User: A tyrosine sits among the strands of this thioesterase domain-containing protein, with acidic residues and loops nearby. What does a nanobody need to bind there?

Target: MALDLEELHRFVNTVLKANDGDHFTTLGIRSEYVELHRVGMSMPYSDALIGDPDTGVIHGGAITALLDSCCGFAAATALDDLAMVPTIDLRIDYMRAATPSLTVYADAEVYRVSESVIFTRAIAHHGDAGQAIAAAVGNFFRMELALFTDMRREFRAAQKLKQSGQKSRGSDNE

Starting nanobody: QVQLQESGGGLVQAGGSLRLSCAASGSVSSLYAPGWYRQAPGKQREFVAISGGGNSDYAGSVKGRFTISRDNAKNTVYLQMNSLEPEDTAVYYCNVYKFFRSYWGQGTQVTVSA

Co-folded model of the target and the binder:
């Protein structure tokens, strides 16, 4: 694998933030770690996530979005370059409600890579595997779409501009 | 693979303070969502605190009295326990979650006398 996992981590975090005002920004999903075939993410509790105002229980759609993102990000580590891969399917067993006020963590791993499909599994939890909130199996196309190629180009162009500005400012002003 | 060693437990009077430490070794590239749990005699293990991604979450019963912190360079997580009450008496366990597994330490006894 020639993929730069640190670059991938920055790319995914950039994509998560670039959707300001979208459900990703509202959800507050963050990447915690990126390793080959394994990704951890978190979703801190906020009022925006509440599905049941009487109990404070998080909307089930937020858990779905977290697991889909985590699985897709894990699948992306199986590619040769930066890309986001389209979901073929995602199956979720919702086992219990997330505890209000607690951060939801998700861990995903790739368990099989075929010619055209990347197979993943994930769980959502509060830090104890015996108390999982939900479990997911997600399958992804092992091919990038043209849309994601453009996103990679824009990301790398923006990174070069930040590096040029940082070098110019740092070397002259110190 | 992952080994966790707690320390810092002991006997303390109500109102006192203790600081627990948990050192992680083995196949740990970084601490992911390290936490503290406790088990009093005859009770199930219960959540105390967890630290992840710049957030810290606490059980309601310890919020404001306990503080979790970590030193990623040393692969160590801490629990500062202030204003201890007899109900805090328990064996305290460090936990690290990684790759669909929870790793637990052997525990350290905290006893709070009235």
């Amino acid at each position: 694998m020639a993929l730069d996992l640190e670059e991938l981590h920055r790319f995914v975090n950039t994509v998560l933030k670039a959707n300001d005002g979208d459900h990703f920004t509202t959800l507050g999903i963050r990447s915690e770690y990126v390793e080959l075939h394994r990704v951890g993410m978190s979703m801190p509790y906020s009022d925006a996530l509440i599905g049941d105002p009487d109990t404070g229980v998080i909307h089930g759609g937020a858990i779905t979005a977290l697991l889909d993102s985590c699985c897709g990000f894990a699948a992306a580590t199986a590619l040769d370059d930066l890309a986001m891969v389209p979901t073929i399917d995602l199956r979720i067993d919702y086992m219990r409600a997330a505890t209000p006020s607690l951060t939801v963590y998700a861990d995903a791993e790739v368990y099989r890579v075929s010619e055209s499909v990347i197979f993943t599994r994930a769980i959502a939890h509060h830090g104890d595997a015996g108390q999982a909130i939900a479990a997911a199996v997600g399958n992804f196309f092992r091919m990038e779409l043209a849309l994601f190629t453009d996103m990679r180009r824009e990301f790398r162009a923006a990174q070069k501009l930040k590096q040029s500005g940082q070098k110019s400012r740092g070397s002259d002003n110190e | 693979q992952v080994q966790l060693q707690e320390s810092g437990g002991g006997l303390v009077q109500a109102g006192g303070s203790l600081r627990l430490s948990c050192a992680a070794s083995g196949s740990v590239s970084s601490l992911y969502a390290p936490g503290w749990y406790r088990q009093a005699p005859g009770k199930q293990r219960e959540f105390v605190a967890i630290s992840g991604g710049g957030n810290s979450d606490y059980a309601g019963s310890v919020k404001g009295r306990f503080t979790i912190s970590r030193d990623n360079a040393k692969n160590t997580v801490y629990l500062q326990m202030n204003s201890l009450e007899p109900e805090d008496t328990a064996v305290y366990y460090c936990n690290v979650y990684k790759f669909f597994r929870s790793y637990w330490g052997q525990g350290t006894q905290v006893t709070v006398s009235a």

Expert: That tyrosine is target Y105, contacted by binder Y32, A33 and I50, numbering sequentially along each chain. All structures and binding effects here are computed, not measured. Each variant modifies the parent sequence, the best design so far.

User: What do the binder replacements A33P and F99Y do?

Expert: A33 in CDR1 touches target Y105, and F99 in CDR3 touches target R38. Predicted affinity rises, and both are kept. P33 also reaches target H125, while Y99 retains its contact and hydrogen-bonds to target E35. The new hydroxyl plausibly suits that carboxylate, though either replacement could be responsible.

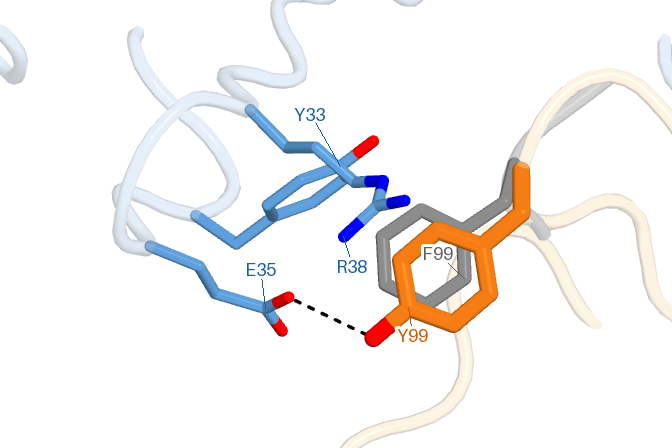
F99Y beside target Y33, E35 and R38, with the old side chain gray, the new one orange and target residues blue. Dashes in these pictures mark polar contacts in a single prediction; some don't hold up in repeat predictions, and the text doesn't count them.

User: And Y32W with Y97N?

Expert: Y32 lies against target E32 and Y33, while Y97 spans target D107, I123, H125, G127 and A129. The pair is expected to enhance affinity and joins the parent sequence. W32 extends to target G40, M41 and Y105, and N97 hydrogen-bonds to the target backbone at G127 and A129. A broader ring and a well-placed amide may outweigh losing binder K98's salt bridge to target E35.

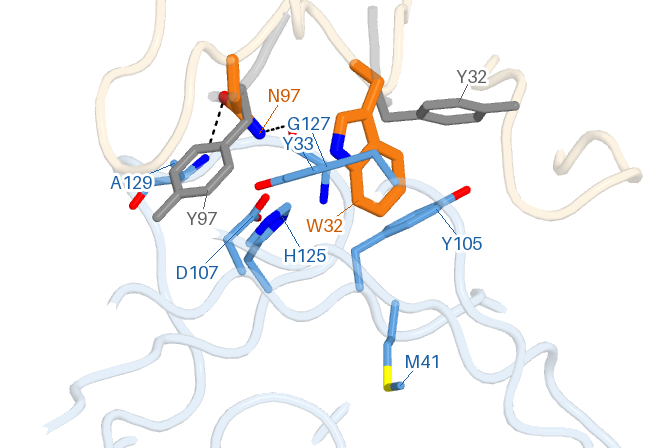
Y32W and Y97N with target Y33, M41, Y105, G127 and A129.

User: What about I50V and G52L in CDR2?

Expert: I50 contacts target Y105 and G127, and G52 grazes that tyrosine. Predicted affinity falls sharply. Both new side chains meet Y105, but V50 misses G127, and binder N55 loses its hydrogen bond to target T103. Leucine may crowd a spot suited to glycine.

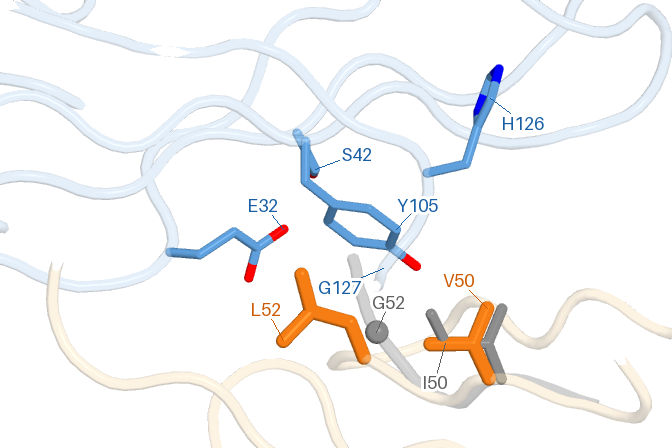
I50V and G52L around target Y105 and G127.

User: How does G53S with F100Y fare?

Expert: G53 skims target E32, while F100 covers target D107 to E109 and R121 to I123. This variant is expected to reduce affinity. S53 hydrogen-bonds to target R30 and E32, and Y100 to the backbone of target A122, but the ring leaves the D107 to E109 strand. The added bonds may not repay that lost packing.

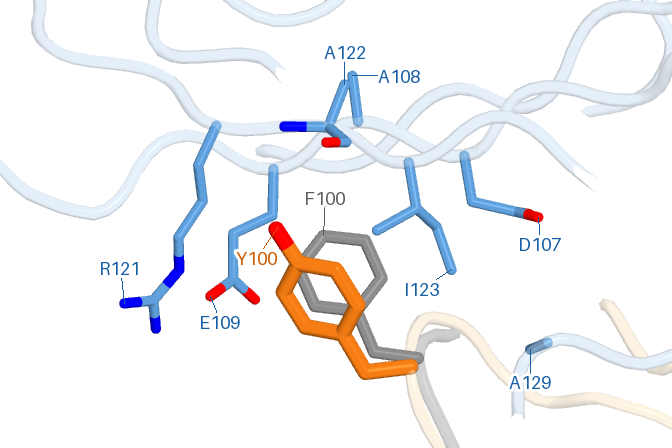
F100Y against target D107 to E109 and R121 to I123.

User: I50L and D57S?

Expert: I50 touches target Y105 and G127, and D57 rests on target L102 while hydrogen-bonding to target T103. Predicted affinity falls. L50 keeps its partners, but S57 hardly reaches T103, and binder F47 and N55 lose their contacts with that loop. Serine is probably too short.

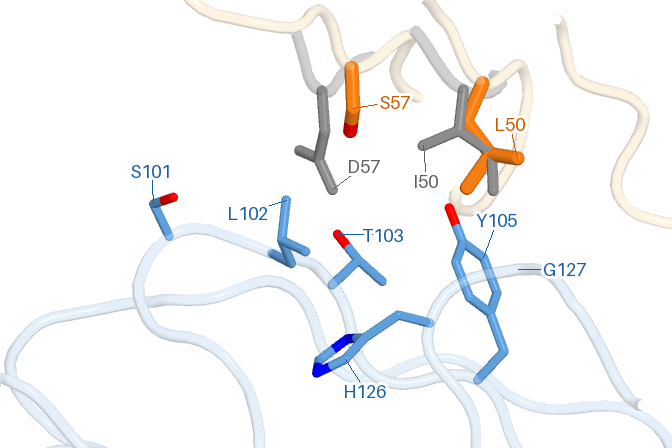
I50L and D57S with target L102, T103, Y105 and G127.

User: What happens with N95G and N97D?

Expert: N95 lightly touches target G127 and D128, and N97 bonds to that loop's backbone. A large fall in predicted affinity follows. G95 has no stable contact, and the pose shifts, with D97 close to target D128. Charge repulsion is a likely cause, although glycine could also loosen CDR3.

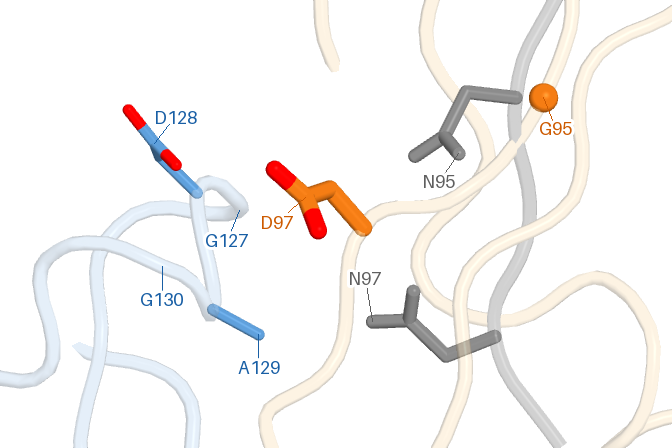
N95G and N97D near target G127 to G130, with the old binder laid onto the new pose.

User: And G54Q with D57N?

Expert: G54 brushes target R30 and E32, while D57 holds target L102 and T103. These are expected to reduce affinity greatly. Q54 makes little contact and N57 keeps the aspartate's partners, though binder I50 loses target G127 and binder N55 loses target T103. The contacts don't explain so large a drop.

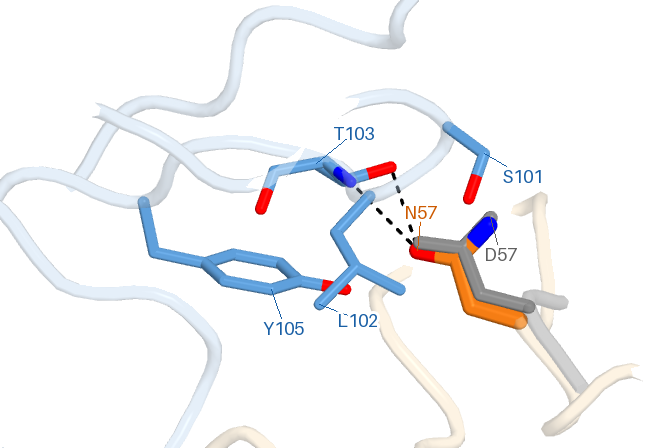
D57N beside target L102, T103 and Y105.

User: What about G52D and N95D?

Expert: G52 only skims target Y105, as N95 does target G127 and D128. Predicted affinity falls steeply, and no reliable pose emerges. Carboxylates near target E32 and D128 could be repelled, but that is inferred from the parent's geometry.

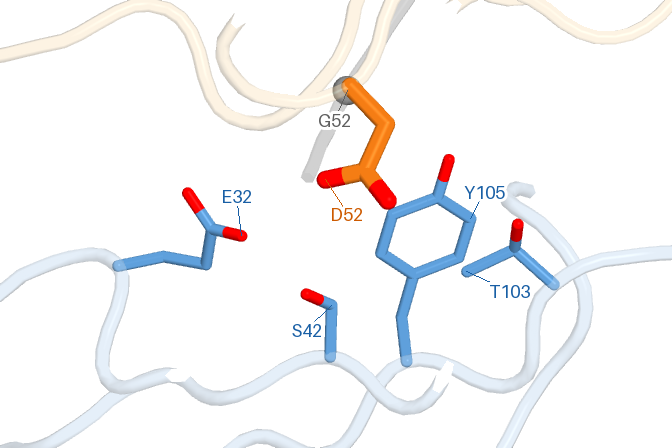
G52D near target E32, S42 and Y105, with the variant laid onto the parent's pose.

User: How about R101T and S102P?

Expert: R101 scarcely meets target A129, and S102 hydrogen-bonds to target D128. Predicted affinity rises, making this the parent sequence. T101 and P102 only graze the same loop, so contacts don't account for the gain. Proline might steady CDR3.

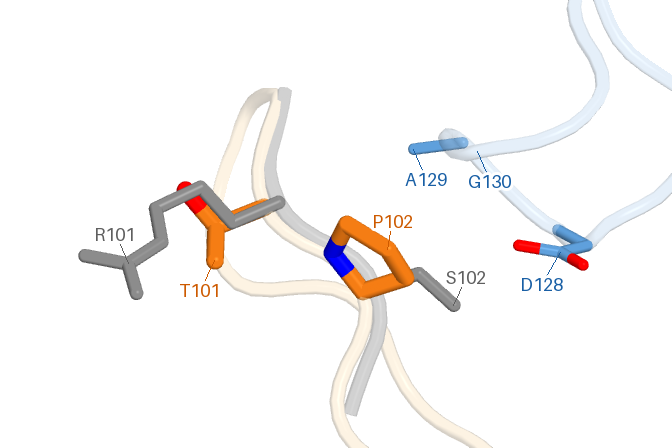
R101T and S102P beside target D128, A129 and G130.

User: I50Q with N55Y?

Expert: I50 sits against target Y105 and G127, and N55 now just brushes target P44. Predicted affinity is essentially unchanged, so the parent sequence stays. Q50 keeps only Y105, while Y55 lies on target R30 and P44 and hydrogen-bonds to target E32 and S42. Gains and losses may cancel.

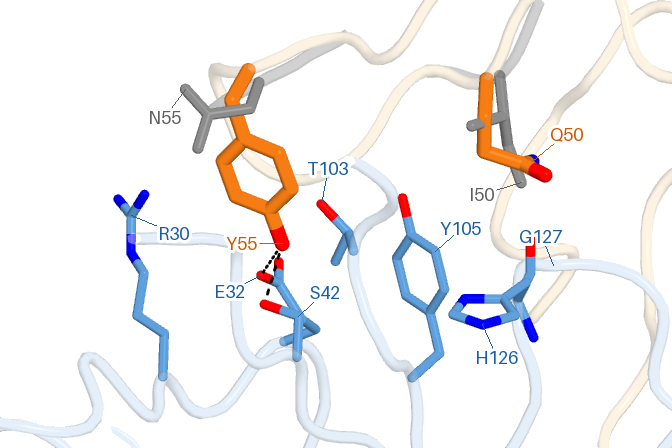
I50Q and N55Y with target R30, E32, S42 and Y105.

User: What do N97W and Y99E do?

Expert: N97 bonds to the backbone of target G127 and A129, and Y99 engages target Y33, E35 and R38. The pair is expected to reduce affinity severely, leaving the pose uncertain. Tryptophan probably cannot reproduce the amide's bonds, and glutamate may repel E35.

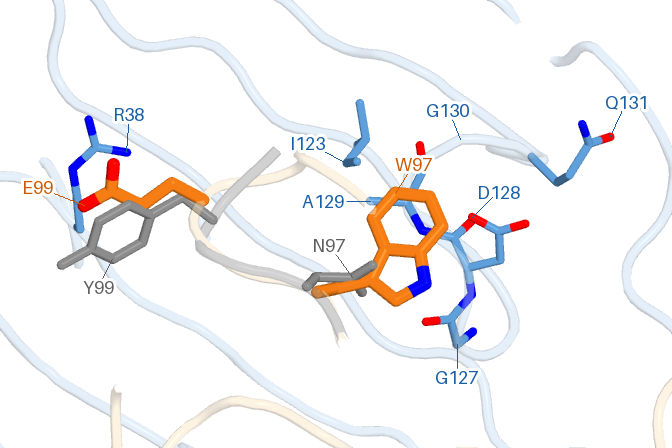
N97W and Y99E near target R38, G127 and A129, with the variant laid onto the parent's pose.

User: And Y99W with P102I?

Expert: Y99 contacts target Y33, E35 and R38, while P102 skirts target D128 to G130. Predicted affinity falls a long way. W99 keeps E35 and R38 but loses Y33. I102 meets target D128 as binder W104 loses it, and binder N97 stops packing against target A129, suggesting a displaced CDR3.

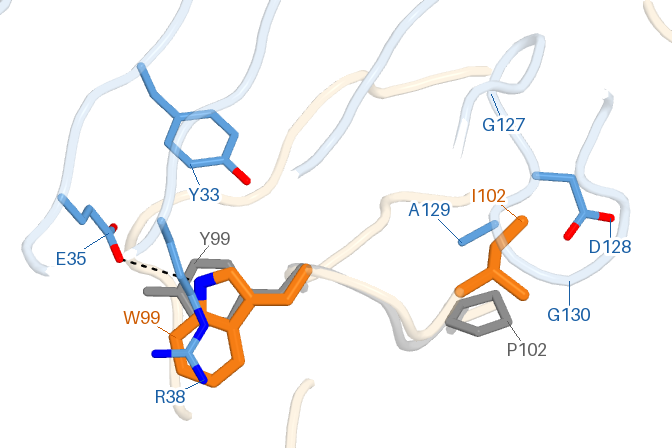
Y99W and P102I with target Y33, E35, R38 and D128.

User: How does I50T with G54V fare?

Expert: I50 touches target Y105 and G127, and G54 hardly reaches target R30. Predicted affinity holds about level, and neither is kept. T50 hydrogen-bonds to Y105 and V54 leans on R30, perhaps offsetting the isoleucine's lost packing.

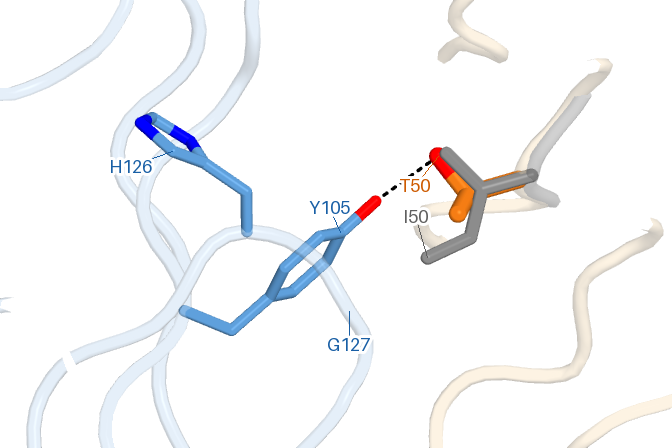
I50T beside target Y105, H126 and G127.

User: N95H and N97S?

Expert: N95 grazes target G127 and D128, while N97 bonds to target G127 and A129. This combination is expected to reduce affinity. S97 preserves those backbone bonds and H95 adds bonds to G127 and D128, but binder W104 loses its contact with D128. Histidine may intrude on that packing.

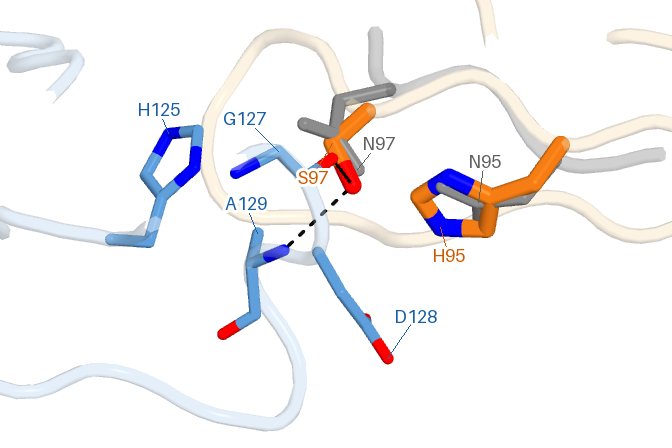
N95H and N97S with target H125, G127, D128 and A129.

User: What about S51L and P102E?

Expert: S51 makes marginal contact with target Y105, and P102 with target D128 to G130. Predicted affinity falls. L51 gains nothing, while E102 sits near D128, which binder W104 no longer contacts. Like charges probably contribute.

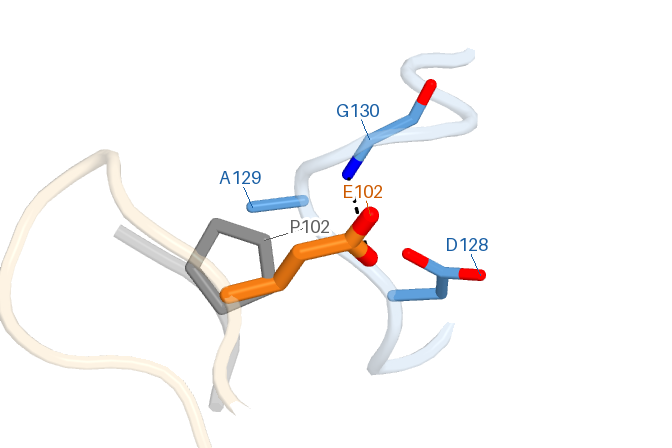
P102E near target D128, A129 and G130.

User: And W32I with P102L?

Expert: W32 covers target E32, Y33 and Y105, and P102 skims target D128 to G130. Here predicted affinity falls sharply. I32 keeps only E32, and binder I50 loses Y105. L102 meets D128 while binder W104 loses it. Both the missing ring and a disturbed CDR3 could matter.

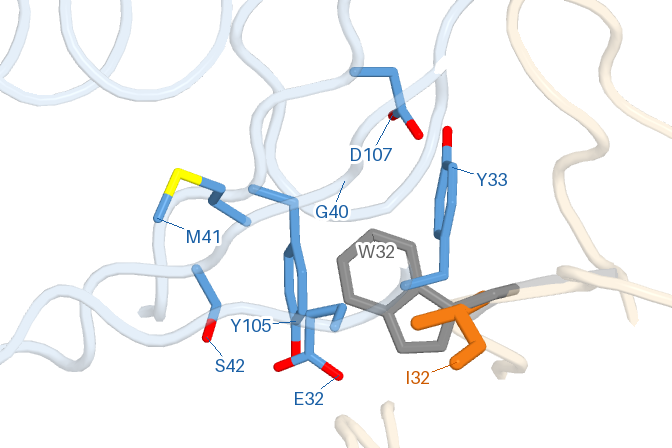
W32I with target E32, Y33 and Y105.

User: Which design is best overall?

Expert: The one carrying Y32W, A33P, Y97N, F99Y, R101T and S102P. Its predicted affinity is far above the starting design's, and its interface is modelled with confidence.

Its sequence: QVQLQESGGGLVQAGGSLRLSCAASGSVSSLWPPGWYRQAPGKQREFVAISGGGNSDYAGSVKGRFTISRDNAKNTVYLQMNSLEPEDTAVYYCNVNKYFTPYWGQGTQVTVSA

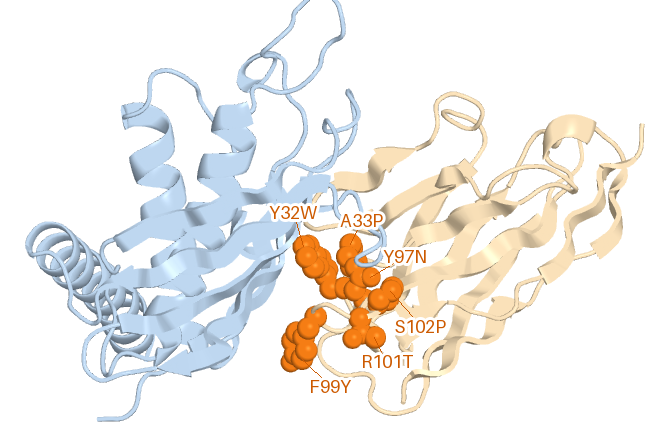
The final complex, with the target pale blue, the binder pale orange and side chains that differ from the start as orange spheres.

User: So what does this target want from a binder?

Expert: Replacements come in pairs here, so single-position preferences are inferences. The predictions favor aromatic binder residues across the strands: W32 on target E32, Y33 and Y105, Y99 bonding to target E35, and F100 bridging the strands around target A108 and A122. Binder P33 and I50 also surround Y105, though position 50 seems to tolerate glutamine or threonine alongside another replacement.

At the target's loops, they favor compact polar side chains: binder D57 for target T103, and binder N97 for the backbone of target G127 and A129. Framework F47 and W104 support these by contacting target L102 and D128, and proline suits binder position 102.

They disfavor acidic residues near target D128 or E35, replacing binder G52 with leucine or aspartate, and large aliphatic side chains at binder position 102. Extra hydrogen bonds that cost existing packing often bring no predicted gain.